Designing a minibinder against an ArsR-type helix-turn-helix protein

The starting design is a helical minibinder of 64 residues that lays its third helix across a largely hydrophobic face of its target, an HTH arsR-type domain-containing protein from Betaproteobacteria. All structures and outcomes described here come from computation, and none has been measured.

Target sequence: MNNSDEVFEALAACFRVLSEPTRLKIMHAVCEKEMSVSQIVEELGATQTNISRHLGLMHRGGVLLRRKQGSQVYYRLADAAMADICRSVCSRIAGQLDARQPLRGALMKLMPRKRAAARPAPSRAAR

Starting design: MSIAAEYLRQYDGPEDREMARIAERYLERASDIQYAAALLLFYLFRKNGLSPEAFEELVEELFR

Structure prediction before any mutation:
Amino acid sequence: MNNSDEVFEALAACFRVLSEPTRLKIMHAVCEKEMSVSQIVEELGATQTNISRHLGLMHRGGVLLRRKQGSQVYYRLADAAMADICRSVCSRIAGQLDARQPLRGALMKLMPRKRAAARPAPSRAAR
Amino acid sequence: MSIAAEYLRQYDGPEDREMARIAERYLERASDIQYAAALLLFYLFRKNGLSPEAFEELVEELFR
């Protein structure tokens, strides 16, 4: 398999993350902070089994990092770029909708806050 | 400036800047799926250190 095939496989893996509403909600929930499985379940209002399945897929796909502490398992985004991409797509979709459409208002509420934009710089571990 | 432009332009490497310019040419006429795919390709090419030439070929193929 050549490098082009590997790029398409990686692209497909990224699209698998974006092709599921629950995984998008998880990404939105953890975009600025690490969260435990129970916190994610509570925030999304889904079953723990369903959430855990999605978290496993996202972790194996490299989208989330997992950390175990005591009896709790925590997840965070591996790279903030994924949240930036999701925000960009949401903003584009909202910009195409009539202001009267309920979906536009819902999308605007999901976009990142500016007040707490002070994230630590990713560090010089570029690459 | 759009959120996509802010995302694409936050990287300073010369190859990153070239790929950002390429992506921006296509985003205005993109369908929603093409838009997402172009942003994801940019992410993947940056992450893996791949060339702007290969990026442009794939983006052109994506938008055909």

On the binder's third helix, L40 lies among target L11, C14, F15, L18, M82 and I85, flanked by binder Y35, Y43 and L44. The first helix rests along target A81 to S88, and the fourth reaches target V7 and F8. At one edge, binder D32 and the backbone of L27 and A30 engage target R92.

Each mutant is made from, and compared with, the best design so far, called the template. Substitutions are always in the binder, and the partners named for them belong to the target.

1. A30V+D32G alters a loop alanine whose backbone hydrogen-bonds to target R92 and an aspartate that forms a salt bridge with it. The mutant is predicted to bind worse and has no reliable placement. Glycine cannot keep the salt bridge and may loosen the start of helix 3, though valine could also be responsible.

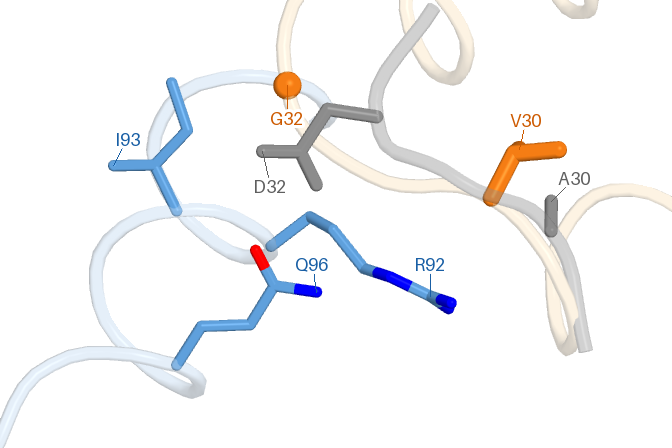
D32G and A30V near target R92, I93 and Q96, with old side chains gray, new ones orange and target residues blue. Dashes in these pictures mark polar contacts in a single prediction; the text follows the consensus of the predictions, so the two can differ.

2. G13S+D32N changes a loop glycine with no lasting partner and the aspartate paired with target R92. Predicted affinity is much higher, and this becomes the template. N32 hydrogen-bonds to both R92 and Q96, while S13 only grazes target R124. An amide can both donate and accept hydrogen bonds, which plausibly suits this polar edge, but neither substitution is tested alone.

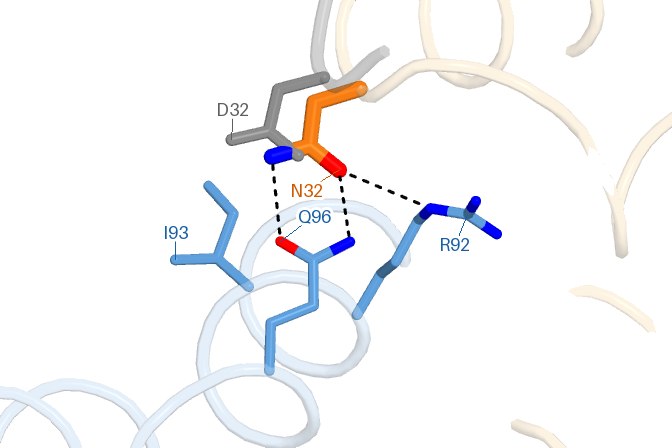
D32N beside target R92, I93 and Q96.

3. Y7F+G49Q takes the hydroxyl off a helix 1 tyrosine lying against target A81, D84 and I85, and enlarges a loop glycine that brushes the target's tail. The pair is predicted to bind much worse. With no trustworthy model of the complex, the cause is open: the hydroxyl may matter, or the loop may need glycine's flexibility.

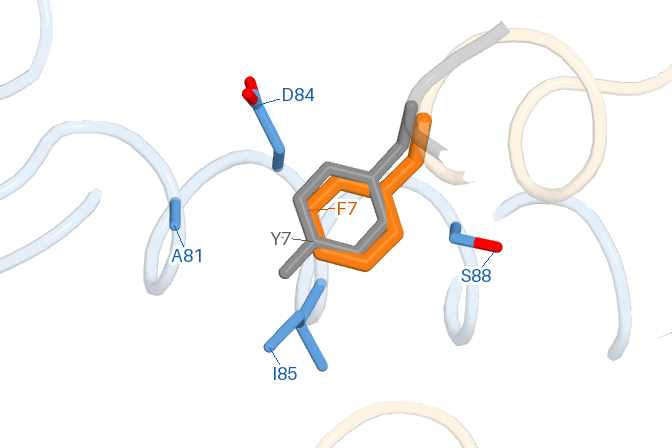
Y7F with target A81, D84, I85 and S88.

4. A4Q+L27T+I33M+K47H involves light contacts with target S88 (A4) and A125 (K47), a backbone hydrogen bond to R92 (L27), and packing against F15 (I33). Predicted affinity falls sharply, and the binder finds no convincing position. Threonine favors helices less than leucine and might disturb the backbone facing R92, but this is one possibility among several.

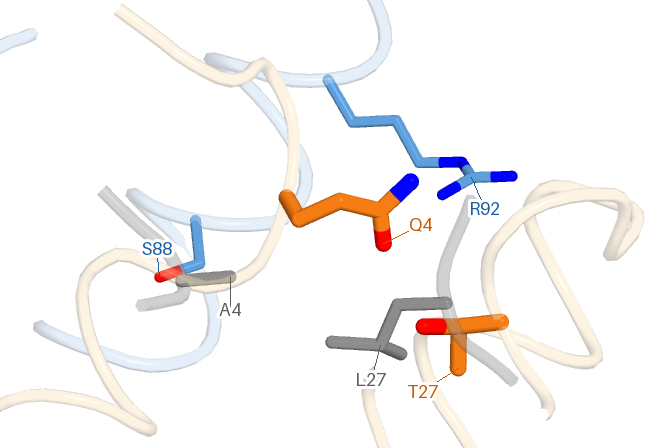
L27T and A4Q with target S88 and R92.

5. L50G+L58Y replaces a loop leucine whose backbone bonds to target R124 and a helix 4 leucine resting on target V7 and F8. The mutant is predicted to bind better and takes over as template. Y58 keeps both partners, adds packing against S4, and hydrogen-bonds to the backbone of N3 and S4. G50 has no regular partner. Binder F45 and N48 gain target M1, while binder L41 loses target L11. A closer fit to the target's N-terminus may explain the gain.

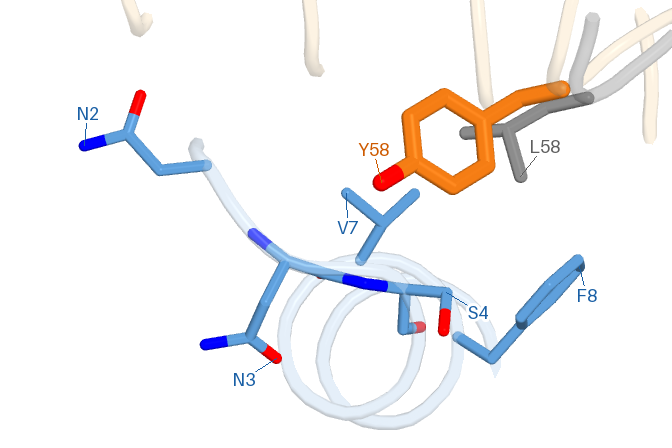
L58Y alongside target N2, N3, S4, V7 and F8.

6. Y7T+Q10N+A30V+L40A changes the tyrosine over target I85, a glutamine hydrogen-bonded to D84 and K114, the loop alanine at R92, and the central leucine. This mutant is predicted to bind far worse, with no dependable arrangement of the chains. Shrinking Y7 and L40 probably leaves hydrophobic surface unfilled.

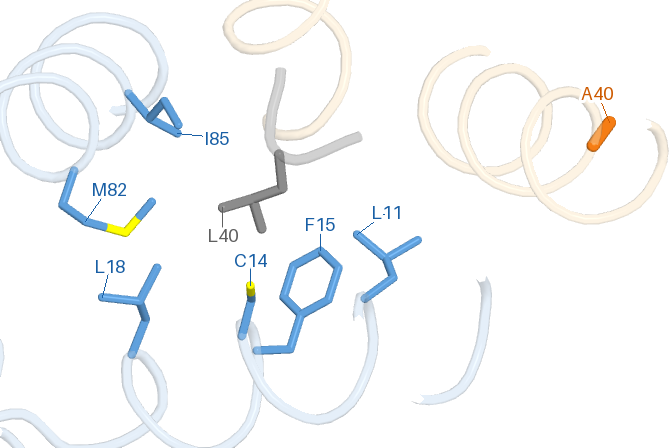
L40A, overlaid on the template's pose, among target L11, C14, F15, L18, M82 and I85.

7. Y35W+L40M acts on helix 3, where Y35 covers target S88, V89 and R92 and L40 fills the central pocket. Predicted affinity is lower. W35 hydrogen-bonds to S88 and still meets V89 and R92, but M40 misses F15 and L18. The backbone bonds from binder A4 to S88 and L27 to R92 disappear, as does binder Y43's contact with I85. The new side chains seem to shift the binder, at a cost that one new bond does not repay.

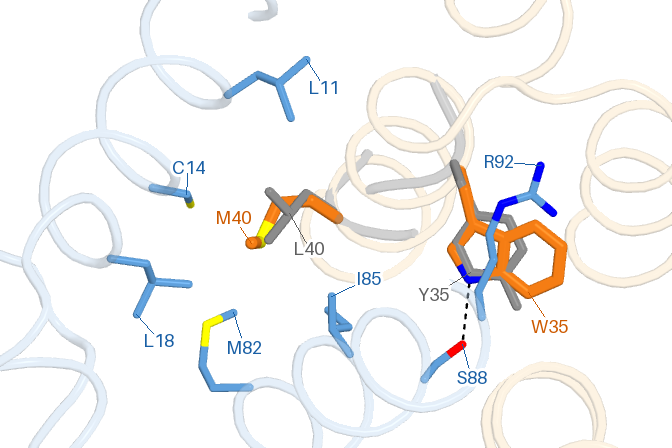
L40M and Y35W with target L11, C14, L18, M82, I85, S88 and R92.

8. I3S+Q10A+L39V+F45D replaces residues touching target R87, S88 and M111 (I3), D84 and K114 (Q10), I85 (L39) and M1 (F45). The predicted affinity is much lower, and the binder's location is uncertain. Lost hydrophobic bulk and lost hydrogen bonds could both contribute.

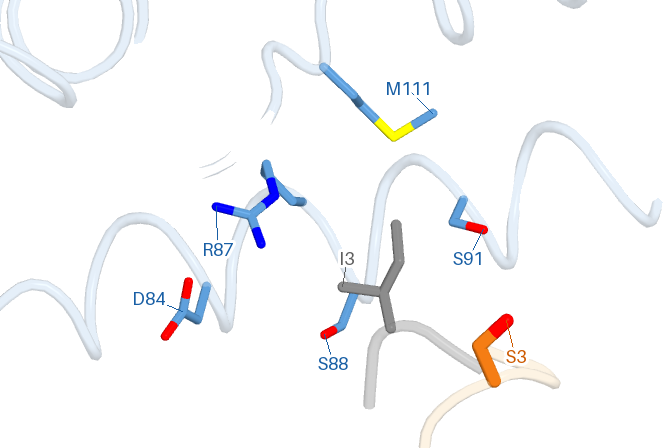
I3S, superposed on the template's pose, near target D84, R87, S88, S91 and M111.

9. Y7N+Y35N exchanges both tyrosines lining the target helix that runs from A81 through R92. The mutant is predicted to bind much worse, and no credible complex emerges. Asparagine can hydrogen-bond, but it probably cannot replace the broad rings covering I85 and V89.

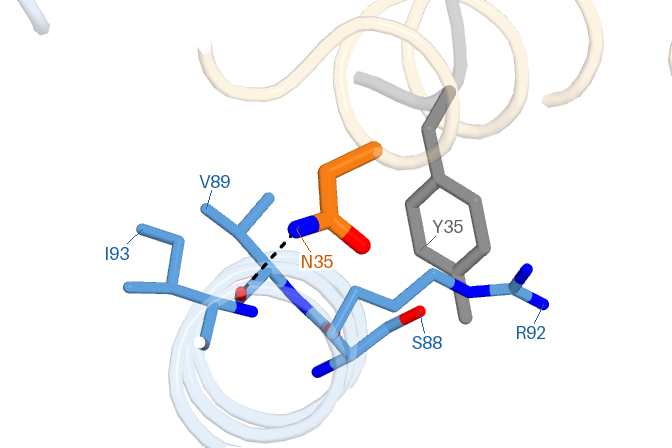
Y35N facing target S88, V89, R92 and I93.

10. L27A+L44V shortens the leucine whose backbone bonds to target R92 and the one seated against A10, L11 and C14. Predicted affinity drops steeply, leaving the binding mode unresolved. Valine may be too short for that patch, and alanine may give the binder's own fold less support.

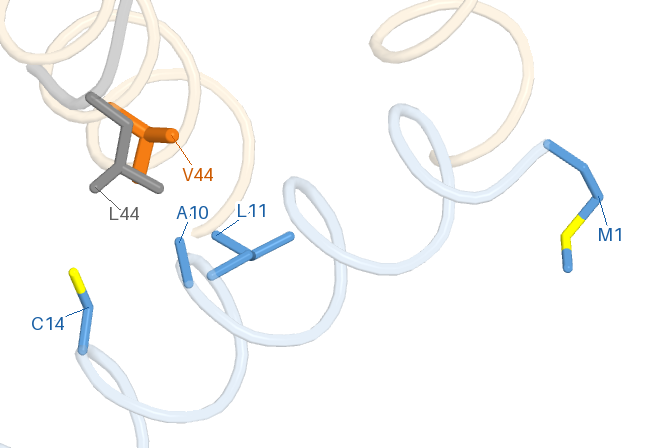
L44V with target M1, A10, L11 and C14.

11. Y11F+L27A+L44F+Y58L changes a loop tyrosine skimming target A81, the same two leucines, and the tyrosine at the target's N-terminus. The combination is predicted to bind far worse and cannot be placed with confidence. Phenylalanine might crowd the A10 and C14 patch, but L27A, shared with the previous mutant, could account for both results.

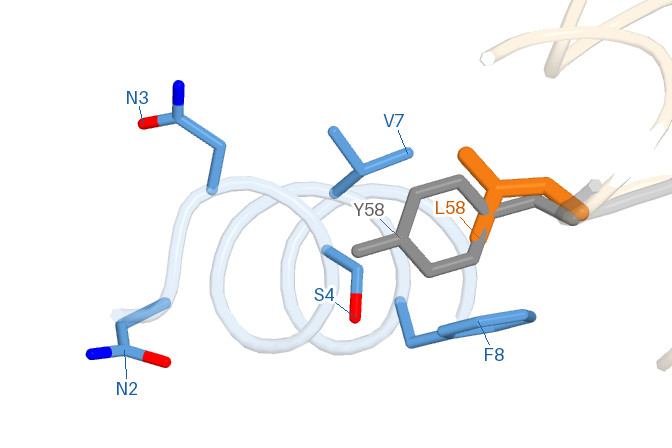
Y58L near target N2, N3, S4, V7 and F8.

12. I3M+Y7V+Y11F+E61K alters three residues along the target's A81 to S88 stretch, plus a helix 4 glutamate against target F8. Predicted affinity is far lower. M3 trades M111 for S91, and V7 no longer reaches A81, which F11 now contacts. K61 stays on F8, and binder Y35 gains a hydrogen bond to S88. Losing the ring at position 7 may hurt, though these modest contact changes do not explain so large a fall.

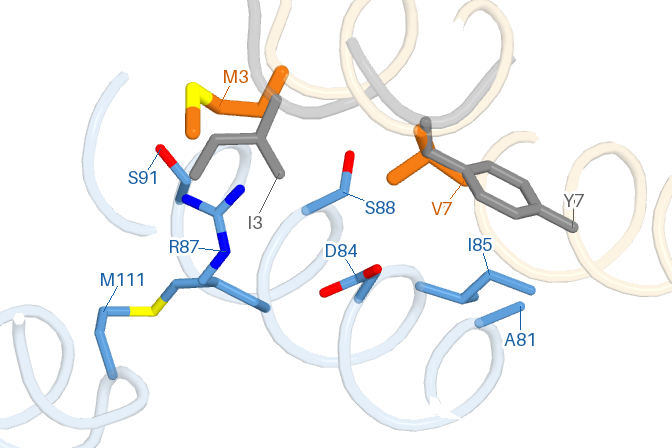
I3M and Y7V with target A81, D84, I85, R87, S88, S91 and M111.

13. Y11F+L27F puts phenylalanine in place of the tyrosine near target A81 and the leucine whose backbone meets R92. The mutant is predicted to bind worse. F27 keeps the backbone bond, while F11 has no consistent partner. Binder I3 gains target S91, but binder F45 and N48 lose target M1. Changes so far from the substitutions suggest a small repositioning.

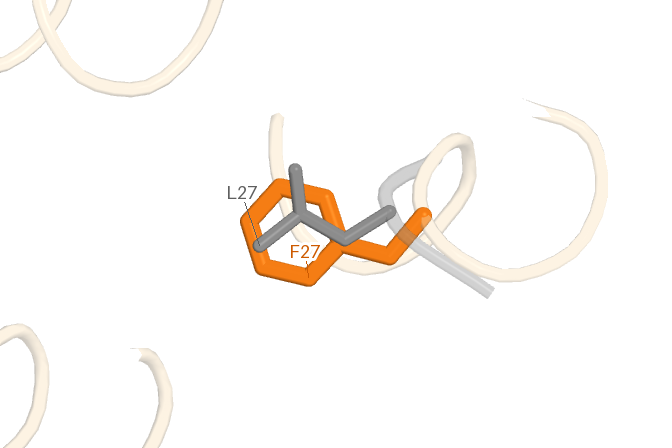
L27F, with no target residue close enough to be drawn.

14. A30Q+N32F replaces the alanine bonded through its backbone to target R92 and the asparagine bonded to R92 and Q96. Predicted affinity is much lower, with no well-defined complex. Phenylalanine cannot make the amide's hydrogen bonds, a likely cost whatever glutamine does to the loop.

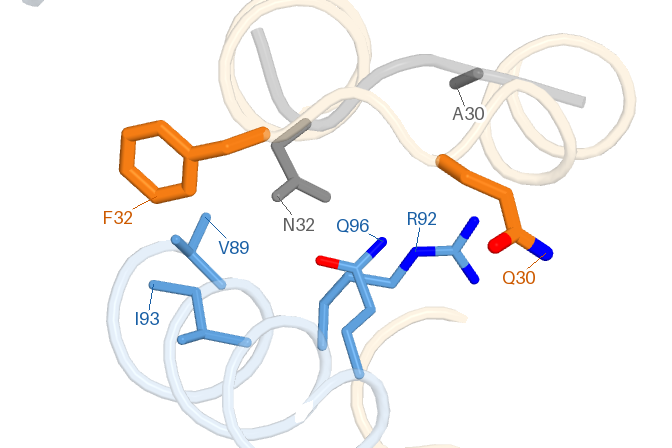
N32F and A30Q near target V89, R92, I93 and Q96.

15. A30R+A37V enlarges two alanines, one at target R92 and one against F15. The mutant is predicted to bind far worse and has no reliable fit. Arginine may repel R92, and branched valine may crowd the close approach of helix 3 to F15.

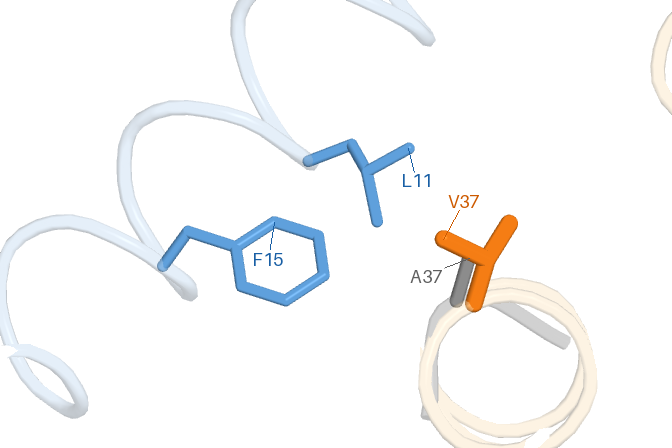
A37V beside target L11 and F15.

16. A36F+L40F brings two rings into helix 3, replacing an alanine against target F15 and the central leucine. Predicted affinity declines greatly. F36 touches F15 and V89, while F40 keeps the leucine's partners except F15. Binder F45 and N48 lose target M1. The added bulk probably keeps the helix from seating as before.

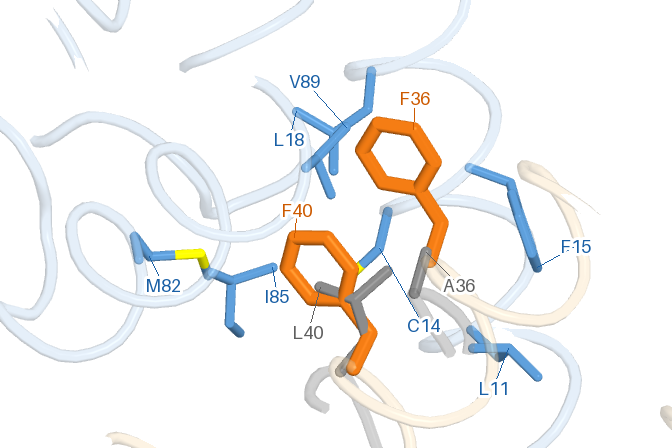
L40F and A36F among target L11, C14, F15, L18, M82, I85 and V89.

17. I3Q+A4F+S31T+L40E changes two helix 1 residues at target S88, a loop serine just reaching R92, and the central leucine. It is predicted to bind much worse, and its orientation is unsettled. Burying glutamate among nonpolar side chains is a likely penalty, though the other substitutions may add to it.

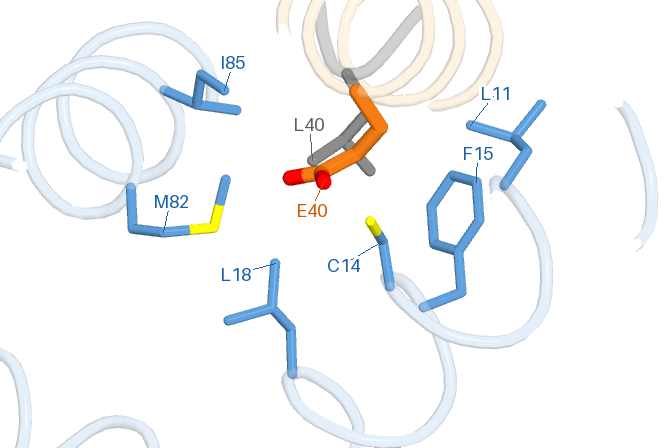
L40E, laid onto the template's pose, with target L11, C14, F15, L18, M82 and I85.

18. Y43F+L44E+E61D+L62K alters the tyrosine over target D79, A81, M82 and I85, the leucine at A10, L11 and C14, and two helix 4 residues near F8. Predicted affinity is far lower, and the chains have no dependable arrangement. Charges replacing the two leucines probably suit this nonpolar surface poorly.

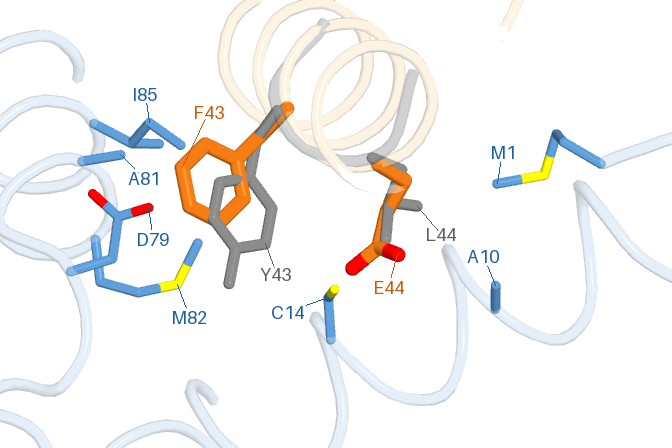
L44E and Y43F, overlaid on the template's pose, with target M1, A10, C14, D79, A81, M82 and I85.

19. E15R+D16A+L44I+Y58A changes two helix 2 acids with no persistent target contact, the leucine at target A10, L11 and C14, and the tyrosine at N3, S4, V7 and F8. The mutant is predicted to bind better and becomes the template. I44 keeps the leucine's partners, A58 only brushes V7 and F8, and R15 and A16 still lack regular partners. Binder A37 and L41 gain target L11, and binder F45 gains target V7. Helix 3 may settle more closely, offsetting the tyrosine's lost bonds, but no single substitution can be credited.

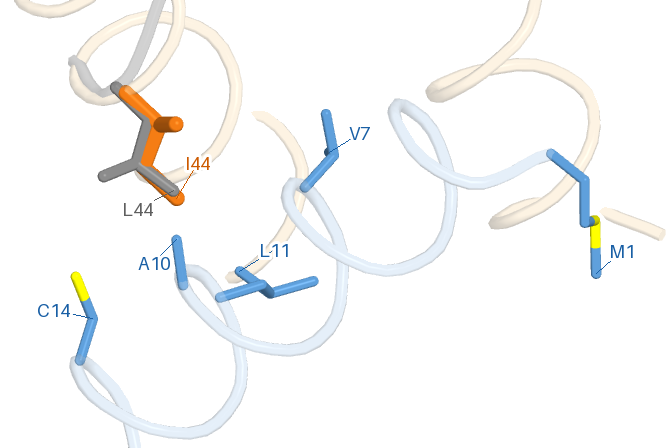
L44I with target M1, V7, A10, L11 and C14.

Mutant 19 is the best design overall. It carries G13S, E15R, D16A, D32N, L44I, L50G and L58A relative to the start, is predicted to bind far better than that design, and has a confidently modelled interface.

Final design: MSIAAEYLRQYDSPRAREMARIAERYLERASNIQYAAALLLFYIFRKNGGSPEAFEEAVEELFR

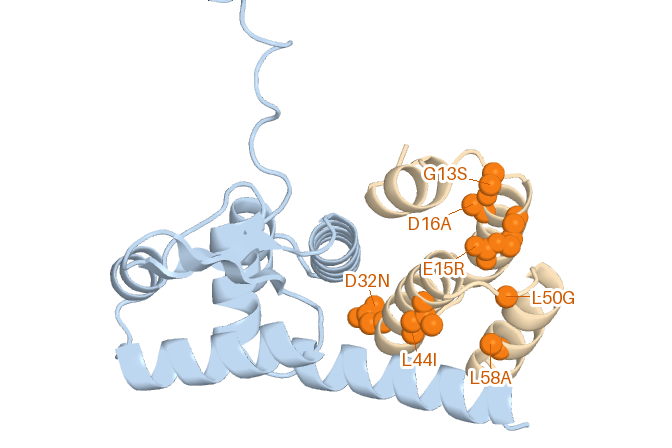
The whole final complex, with the target pale blue, the binder pale orange and side chains differing from the start as orange spheres.

Against this target, the predictions favor a hydrophobic helix of well-matched side chains, although combined substitutions make each preference an inference. Binder position 40 favors leucine in the pocket of target L11, C14, F15, L18, M82 and I85. Position 44 suits leucine or isoleucine, and small alanines at 36 and 37 leave room for target F15. Tyrosines at 7, 35 and 43, helped by I3 and L39, cover the target from D79 to R92.

At the polar edge, the predictions favor asparagine at binder 32 for target R92 and Q96, with L27 and A30 retained for their backbone bonds to R92. The final model also has a salt bridge from binder R46 to target D79. Position 58 is more permissive, since tyrosine and alanine each appear in an improved design. The predictions argue against charges in the hydrophobic center, extra bulk near target F15, and small replacements for the rings at binder 7 and 35.